Nanobody variants against a Salasmaviridae zinc ribbon protein

The nanobody covered a largely helical surface of a zinc ribbon domain-containing protein from Salasmaviridae. One part was a helix near the C-terminus, where an exposed phenylalanine sat between an acidic end and a basic end. The other was a neighbouring loop and the start of the helix that followed it. All structures and binding effects described here were computed, not measured.

Target sequence: MVRCDNCGQTVEDDKNLCLVCREFCEDIINKPNHYHDNGIDPISIGKSILTKEEMNGFYKMNMIKYWYRAGKKENNSKEQDLEKYEFYRKKLERNN

Starting nanobody: QVQLVESGGGLVQAGGSLRLSCAASGFTGRIESVRWYRQAPGKEREWVAAIFFDSGSTYYADSVKGRFTISRDNAKNTVYLQMNSLKPEDTAVYYCNVRLEDESGIDYSYWGQGTQVTVSA

Backbone model:
């Protein structure tokens, strides 16, 4: 038995998160929250639930999104979108 | 326990300079990237600058490019925001956001408490 990466509760050896912390994934993704959420990032929750290939698809789709959007949305700077692109590119690189 | 300490805010006259610091401690692993945001009263939080620790690549919002410089201390887990040629429009609470990766590859995100910057005309 190992411990949950977020709350420290004992979990099965093949899990990174306990059942309660995994259920938070639904709330984080489906209820946009602009509060400061310190701790484990939703990407790591995704890694505990999704396959490597599914995570790679997620990274690639975000890269496409931010590359395509760069400089086309008035409320977001081109620089910010390129920074987001680079973030997901690095995630994809490290996953492979 | 991860601790983020922001400092360097204060009151300054237009045209002046301030240097903000964001120091992270209490973790194992490494900092992946750090971003500065700011929020003026009655406005949405605005992205200001970013730095990636592995490459040193930096990015800036158009409103601060050429005036602000984000940098890091190679020997410490500390990021700086050098703010030059300050304008009253730069008045805001400044927040750092630190993204960490532990030894197991788990991603974490932490926000500082914010530091007030006030630029008088």
């Amino acid at each position: 038995m190992v411990r949950c990466d977020n709350c420290g509760q004992t979990v099965e050896d093949d899990k990174n998160l306990c059942l309660v912390c995994r259920e938070f994934c639904e709330d984080i993704i489906n209820k946009p929250n602009h509060y400061h959420d310190n701790g484990i990032d939703p990407i790591s929750i995704g890694k505990s639930i999704l396959t490597k290939e599914e995570m790679n698809g997620f990274y690639k789709m975000n890269m496409i999104k931010y590359w395509y959007r760069a400089g086309k949305k008035e409320n977001n700077s081109k620089e910010q979108d390129l920074e987001k692109y680079e973030f997901y590119r690095k995630k994809l690189e490290r996953n492979n | 326990q991860v601790q983020l300490v922001e400092s360097g805010g204060g009151l300054v006259q237009a045209g002046g300079s301030l240097r903000l610091s964001c120091a992270a401690s209490g973790f194992t692993g490494r900092i992946e990237s750090v971003r500065w945001y700011r929020q003026a009263p009655g406005k949405e939080r605005e992205w200001v600058a970013a730095i990636f620790f592995d490459s040193g690549s930096t990015y800036y919002a158009d409103s601060v490019k050429g005036r602000f410089t984000i940098s890091r201390d190679n020997a410490k887990n500390t990021v700086y925001l050098q703010m030059n040629s300050l304008k009253p429009e730069d008045t805001a609470v400044y927040y750092c956001n630190v993204r960490l990766e532990d030894e197991s590859g788990i991603d974490y995100s932490y926000w500082g408490q914010g530091t007030q910057v006030t630029v008088s005309a």

Residues are numbered sequentially along each chain, without an antibody numbering scheme. Every swap was made in the binder.

The first variant combined E32W in CDR1, S55D in CDR2 and R99Y in CDR3. E32 had rested on target F87 and paired with K91, while S55 only grazed K90. R99 had lain against target F87 and formed a salt bridge with D41, close to the like charge of K91. Computed binding went up sharply, and this became the running best. W32 spread over target F87, K90, K91 and R94, and D55 paired with K90 despite the nearby E86. Y99 hydrogen-bonded to target D41 and packed against it, F87 and K91. Binder R30 also settled against target R94, and binder E101 gained a salt bridge to target K47. The aromatic rings probably suited the long aliphatic stems of the basic residues, and losing R99 may have eased repulsion, but no swap could be credited alone.

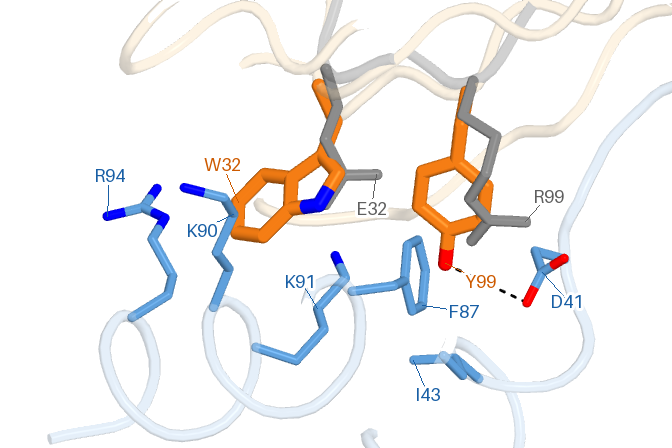
R99Y and E32W by target D41, F87, K90, K91 and R94, with old side chains gray, new ones orange and target residues blue. These views use one predicted model apiece and draw its polar contacts as dashes; only those that persist from model to model count as bonds in the text.

W32Q and Y59N came next, replacing the tryptophan on the target's basic patch and a CDR2 tyrosine lying across target E79, L82, E83 and E86. The pair was predicted to be strongly deleterious. No reliable binding pose emerged, so new contacts could not be read. Small amides probably could not supply the surface that the rings had buried.

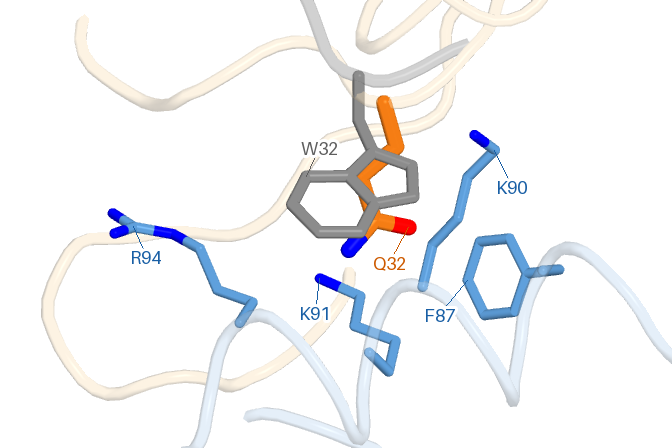
W32Q, overlaid on the earlier pose, by target F87, K90, K91 and R94.

Another variant joined W32E, which removed the same ring, with D107E and S109P in CDR3. D107 had formed salt bridges with target K47 and K91 and backbone hydrogen bonds with D41 and S44, while S109 bonded to the backbone of G39. The modelled interaction got much weaker, with no dependable pose. Proline lacks an amide hydrogen and may have disrupted the backbone pairing, on top of the lost tryptophan packing.

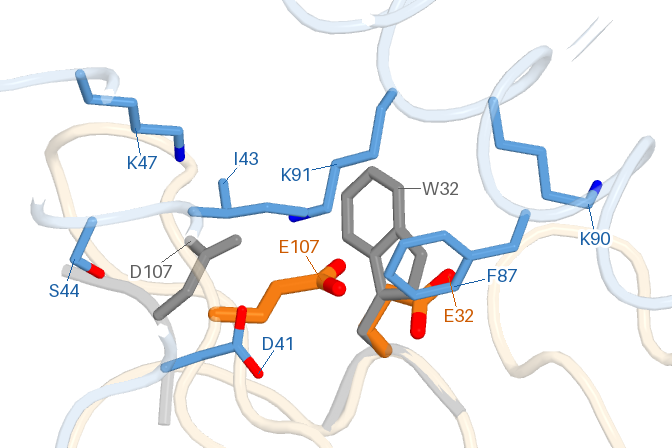
D107E and W32E, overlaid on the earlier pose, by target D41, K47, F87 and K91.

R30L, Y99W and D107N changed the CDR1 arginine beside target R94, the tyrosine bonded to target D41 and the aspartate between the target's lysines. This was expected to be a far weaker binder, and its placement was uncertain. Any relief of repulsion at R94 was apparently outweighed, perhaps by the bulk of tryptophan or the loss of the aspartate's charge.

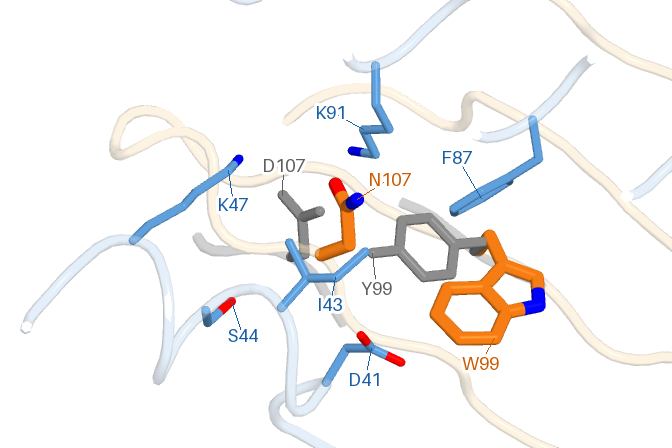
D107N and Y99W, overlaid on the earlier pose, by target D41, K47, F87 and K91.

Y59Q, Y99F and Y110H altered the tyrosines that met, respectively, the target's acidic helix end, its D41 and F87, and its loop at N38 and G39. Computed binding fell steeply, and no clear pose remained. Phenylalanine could not offer a hydroxyl to target D41, though the other swaps might have mattered as much.

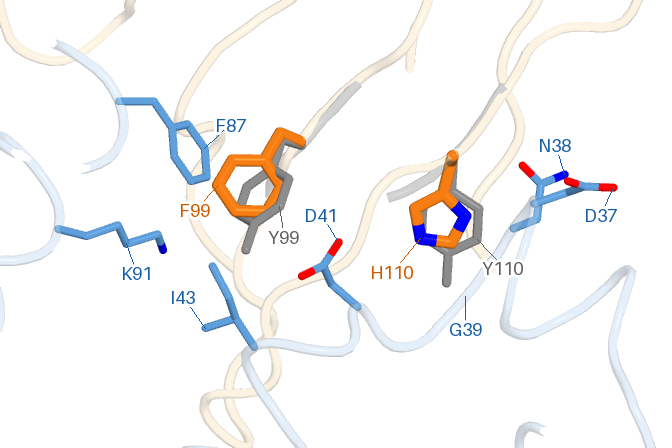
Y99F and Y110H, overlaid on the earlier pose, by target N38, G39, D41 and F87.

D55S and D107N neutralised the binder aspartates that had paired with target K90 and with K47 and K91. The modelled interaction got weaker. S55 hardly reached target K90, while N107 kept the backbone bonds and hydrogen-bonded to S44 and K91 but made no salt bridges. Binder R30 also stopped packing on target R94, and binder E101 lost its link to K47. Since the pose survived, the result suggested that negative charge at one or both positions helped beyond hydrogen bonding alone.

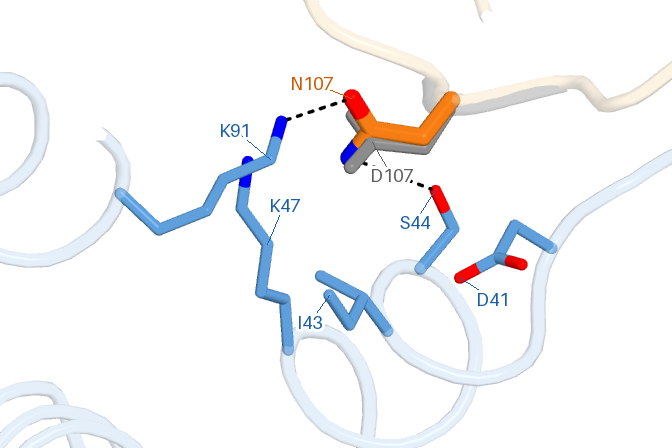
D107N by target D41, S44, K47 and K91.

In CDR2, D54S replaced another salt-bridge partner of target K90, and Y59L replaced the ring over L82 and its flanking glutamates. Together they were predicted to be highly deleterious, leaving the binding mode unresolved. Serine gave up the charge, and leucine may have been too short and nonpolar for that mixed patch.

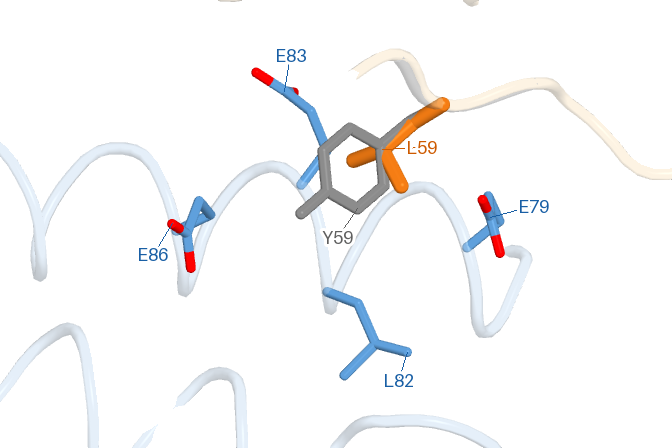
Y59L, overlaid on the earlier pose, by target E79, L82, E83 and E86.

G105Q and Y110H both fell in CDR3, where the backbone of G105 had hydrogen-bonded to target K47 and Y110 had leaned on N38 and G39. Computed binding dropped a long way, without a trustworthy pose. Glycine permits backbone angles that other residues resist, so glutamine might have distorted the loop.

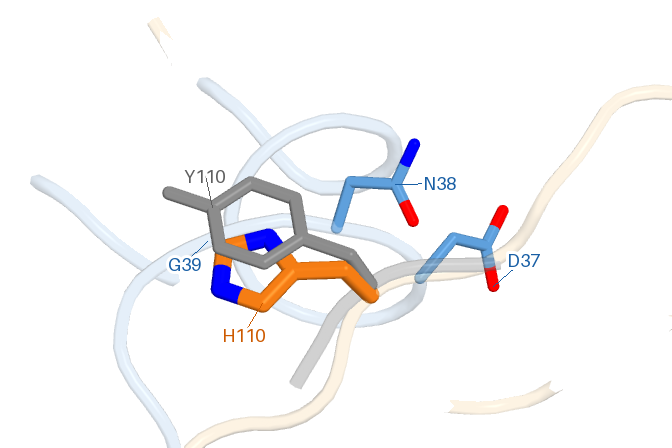
Y110H, overlaid on the earlier pose, by target D37, N38 and G39.

Y99F and G105A made small changes to the binder's partners for target D41 and K47, removing a hydroxyl and adding a methyl group. The variant was expected to bind far more weakly and found no convincing position. At least one of these sites seemed to need a very exact fit.

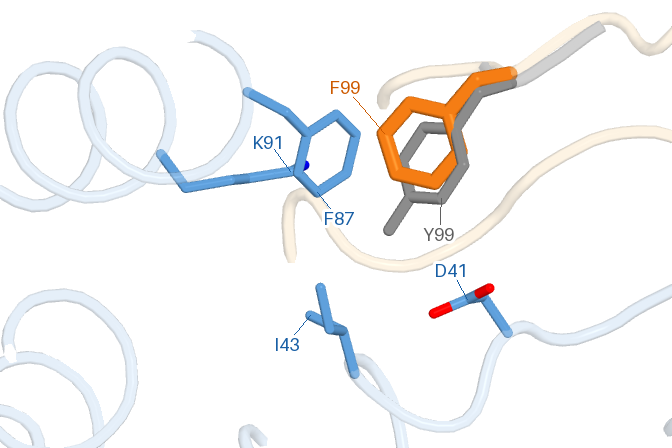
Y99F, overlaid on the earlier pose, by target D41, I43, F87 and K91.

R30S, Y99K and D107E replaced the arginine against target R94, the ring on F87 and K91, and the aspartate bridging K47 and K91. The modelled interaction became much weaker. S30 made no lasting contact, and K99 formed a salt bridge with target D41 but lost the tyrosine's packing. E107 reproduced the aspartate's contacts, although binder E101 and G105 both let go of target K47. An ion pair at position 99 seemed a poor substitute for the ring, and the longer glutamate may have shifted the loop.

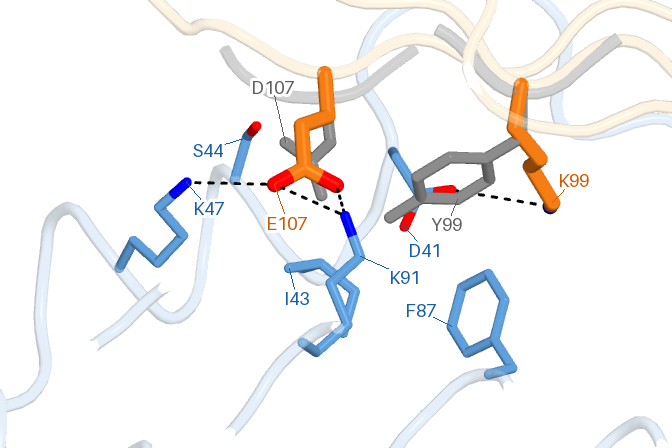
D107E and Y99K by target D41, K47, F87 and K91.

R30S and D107E were then tried with D54G, which removed a side chain that had packed and paired with target K90. A large loss of binding was predicted, and the pose was indeterminate. Because the first two swaps had been compatible with a pose in the previous variant, suspicion fell on D54G, though it was never isolated.

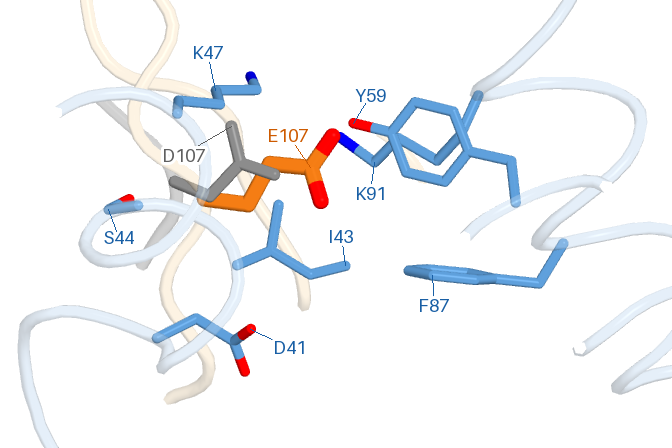
D107E, overlaid on the earlier pose, by target D41, S44, K47 and K91.

R30F and S109A, at the contacts with target R94 and G39, accompanied F52E in CDR2. F52 had nestled among target E83, E86, F87 and K90. Computed binding went far down, and no firm pose was found. A carboxylate there would have lost the aromatic packing and faced the target's glutamates, a plausible source of repulsion.

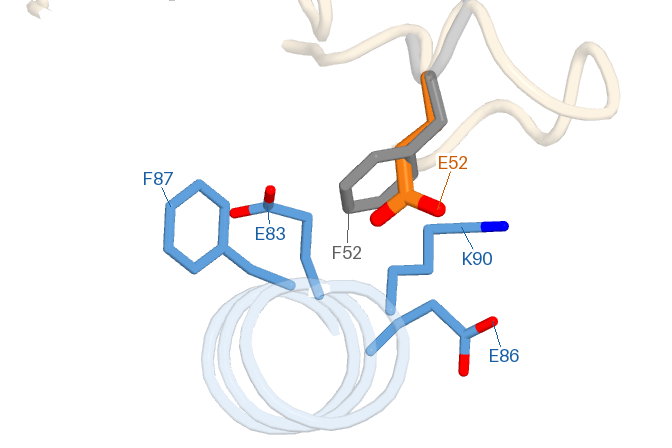
F52E, overlaid on the earlier pose, by target E83, E86, F87 and K90.

F52Y added a hydroxyl to that same ring on the helix, and G105I put a branched side chain at the backbone contact with target K47. The combination was predicted to be severely deleterious, with no credible pose. Strain in CDR3 would fit the other glycine swaps, but crowding by the hydroxyl remained possible.

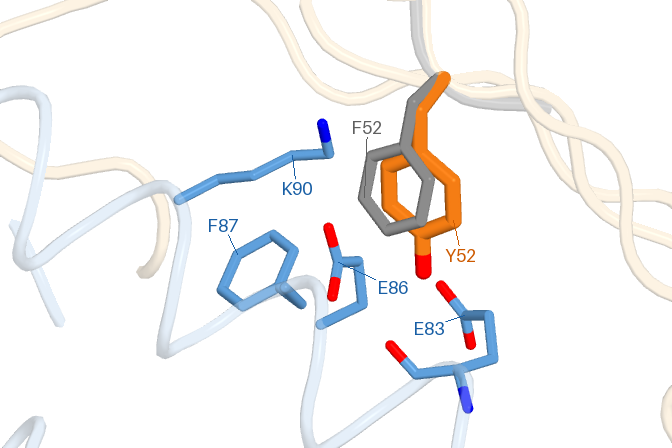
F52Y, overlaid on the earlier pose, by target E83, E86, F87 and K90.

S57D changed a CDR2 serine that had only brushed target K90, while Y99N shortened the residue spanning D41, F87 and K91. A much weaker binder was expected, and it could not be placed reliably. Asparagine probably lacked the reach of tyrosine, and another acid may have been unwelcome near binder D54 and D55.

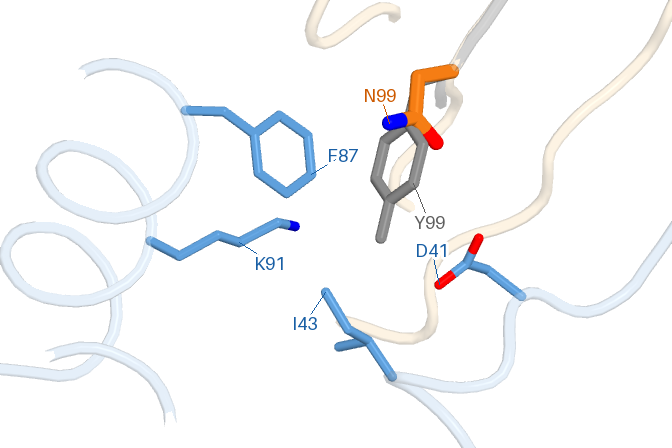
Y99N, overlaid on the earlier pose, by target D41, I43, F87 and K91.

S33N, Y99A and E101Y followed. S33, in CDR1, had scarcely met target F87, Y99 had packed against it, and E101 had paired with K47 and R94. The modelled interaction weakened greatly and had no settled geometry. Alanine likely left a gap beside target F87, while tyrosine could not replace the glutamate's charge.

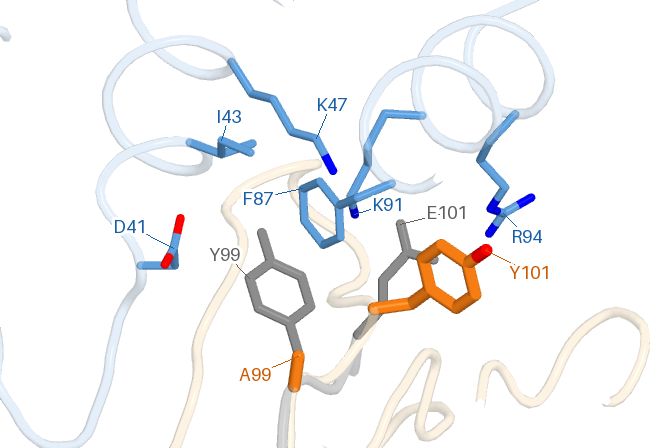
E101Y and Y99A, overlaid on the earlier pose, by target D41, K47, F87 and R94.

Y59R, Y99N and S109P altered the contacts with the target's acidic helix end, its D41 and F87, and its G39 backbone. Computed binding again declined heavily, with no usable pose. Arginine might have complemented the target's glutamates, but any benefit was hidden among swaps already seen in much weaker predictions.

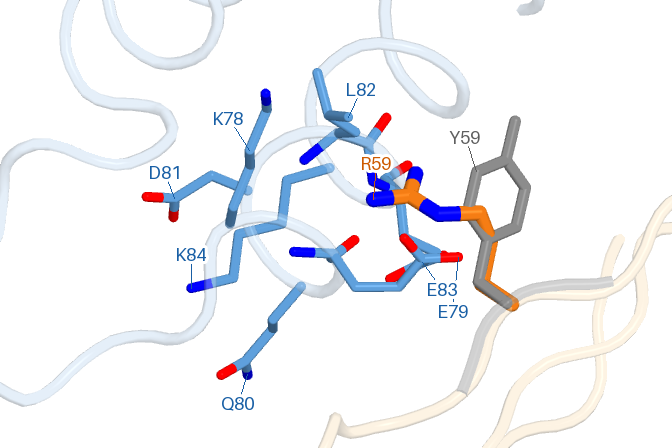
Y59R, overlaid on the earlier pose, by target E79, L82 and E83.

S33V and Y110N changed the serine at the edge of target F87 and the tyrosine on N38 and G39. The pair was predicted to be beneficial, and the variant became the running best. V33 packed on target F87, which binder W32 no longer did, and N110 only skimmed G39. Binder Y60 and K65 gained contacts with target E79 as Y59 left it, and binder W111 lost its bond to N38. Valine plausibly gave the phenylalanine a better nonpolar partner, but the contacts did not show how Y110N would help, and neither swap was tested alone.

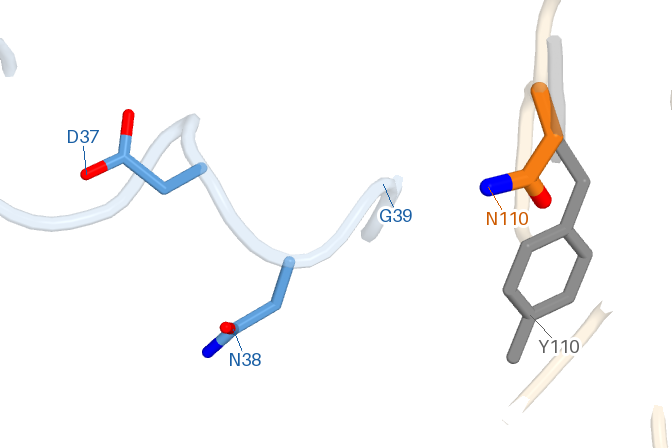
Y110N by target D37, N38 and G39.

On that background, D54Q and D55Y removed the salt bridges to target K90, and S109D placed an acid at the backbone contact with G39. This was expected to be a far weaker binder, and no pose could be trusted. Leaving the lysine without its acidic partners was a likely contributor.

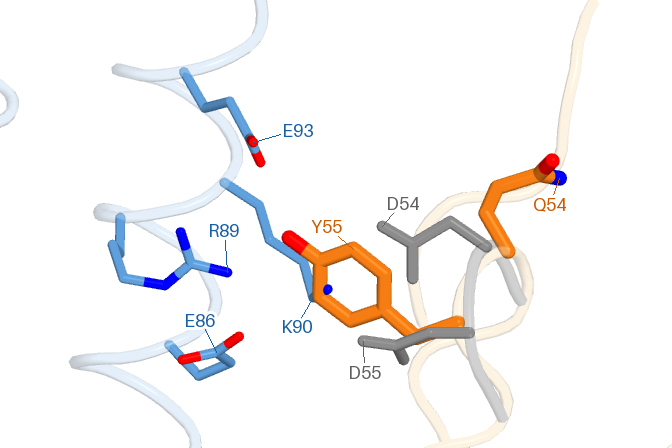
D55Y and D54Q, overlaid on the earlier pose, by target E86, R89, K90 and E93.

The best design overall carried E32W, S33V, S55D, R99Y and Y110N. It was predicted to bind far more strongly than the start, with a confidently modelled interface.

Final nanobody: QVQLVESGGGLVQAGGSLRLSCAASGFTGRIWVVRWYRQAPGKEREWVAAIFFDDGSTYYADSVKGRFTISRDNAKNTVYLQMNSLKPEDTAVYYCNVYLEDESGIDYSNWGQGTQVTVSA

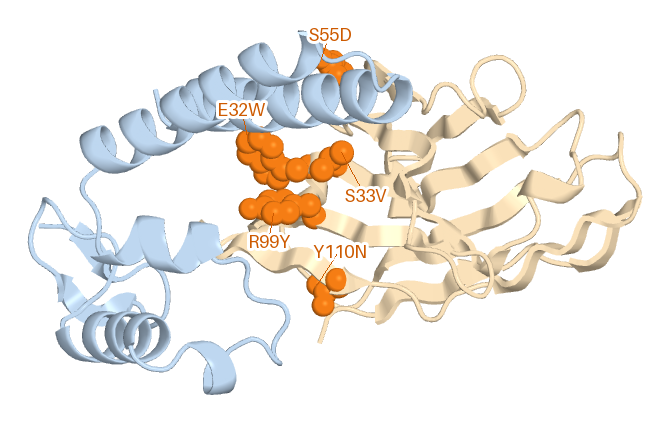
The final complex, with the target pale blue, the binder pale orange and side chains that differ from the start as orange spheres.

The predictions favored nonpolar cover for target F87 and the stems of K90, K91 and R94, supplied by binder W32, V33, F52 and Y99. Tyrosine at 99 also reached target D41, and every variant that replaced it fared much worse. Around this core they favored acids at binder 54 and 55 for target K90, at 101 for K47 and R94, and at 107 for K47 and K91. The target's acidic end was met by binder Y59 and W47, with salt bridges from binder R35 to E83 and binder K65 to E79, though only Y59 was varied. In CDR3, the favored designs kept G105 and the backbone pairing of binder D107 and S109 with target D41 and G39, while a ring at 110 was dispensable. Since swaps always came in groups, the cautions were inferences: avoid shrinking the central aromatics, neutralising the acids that face lysines, or putting a side chain at 105 or a proline at 109.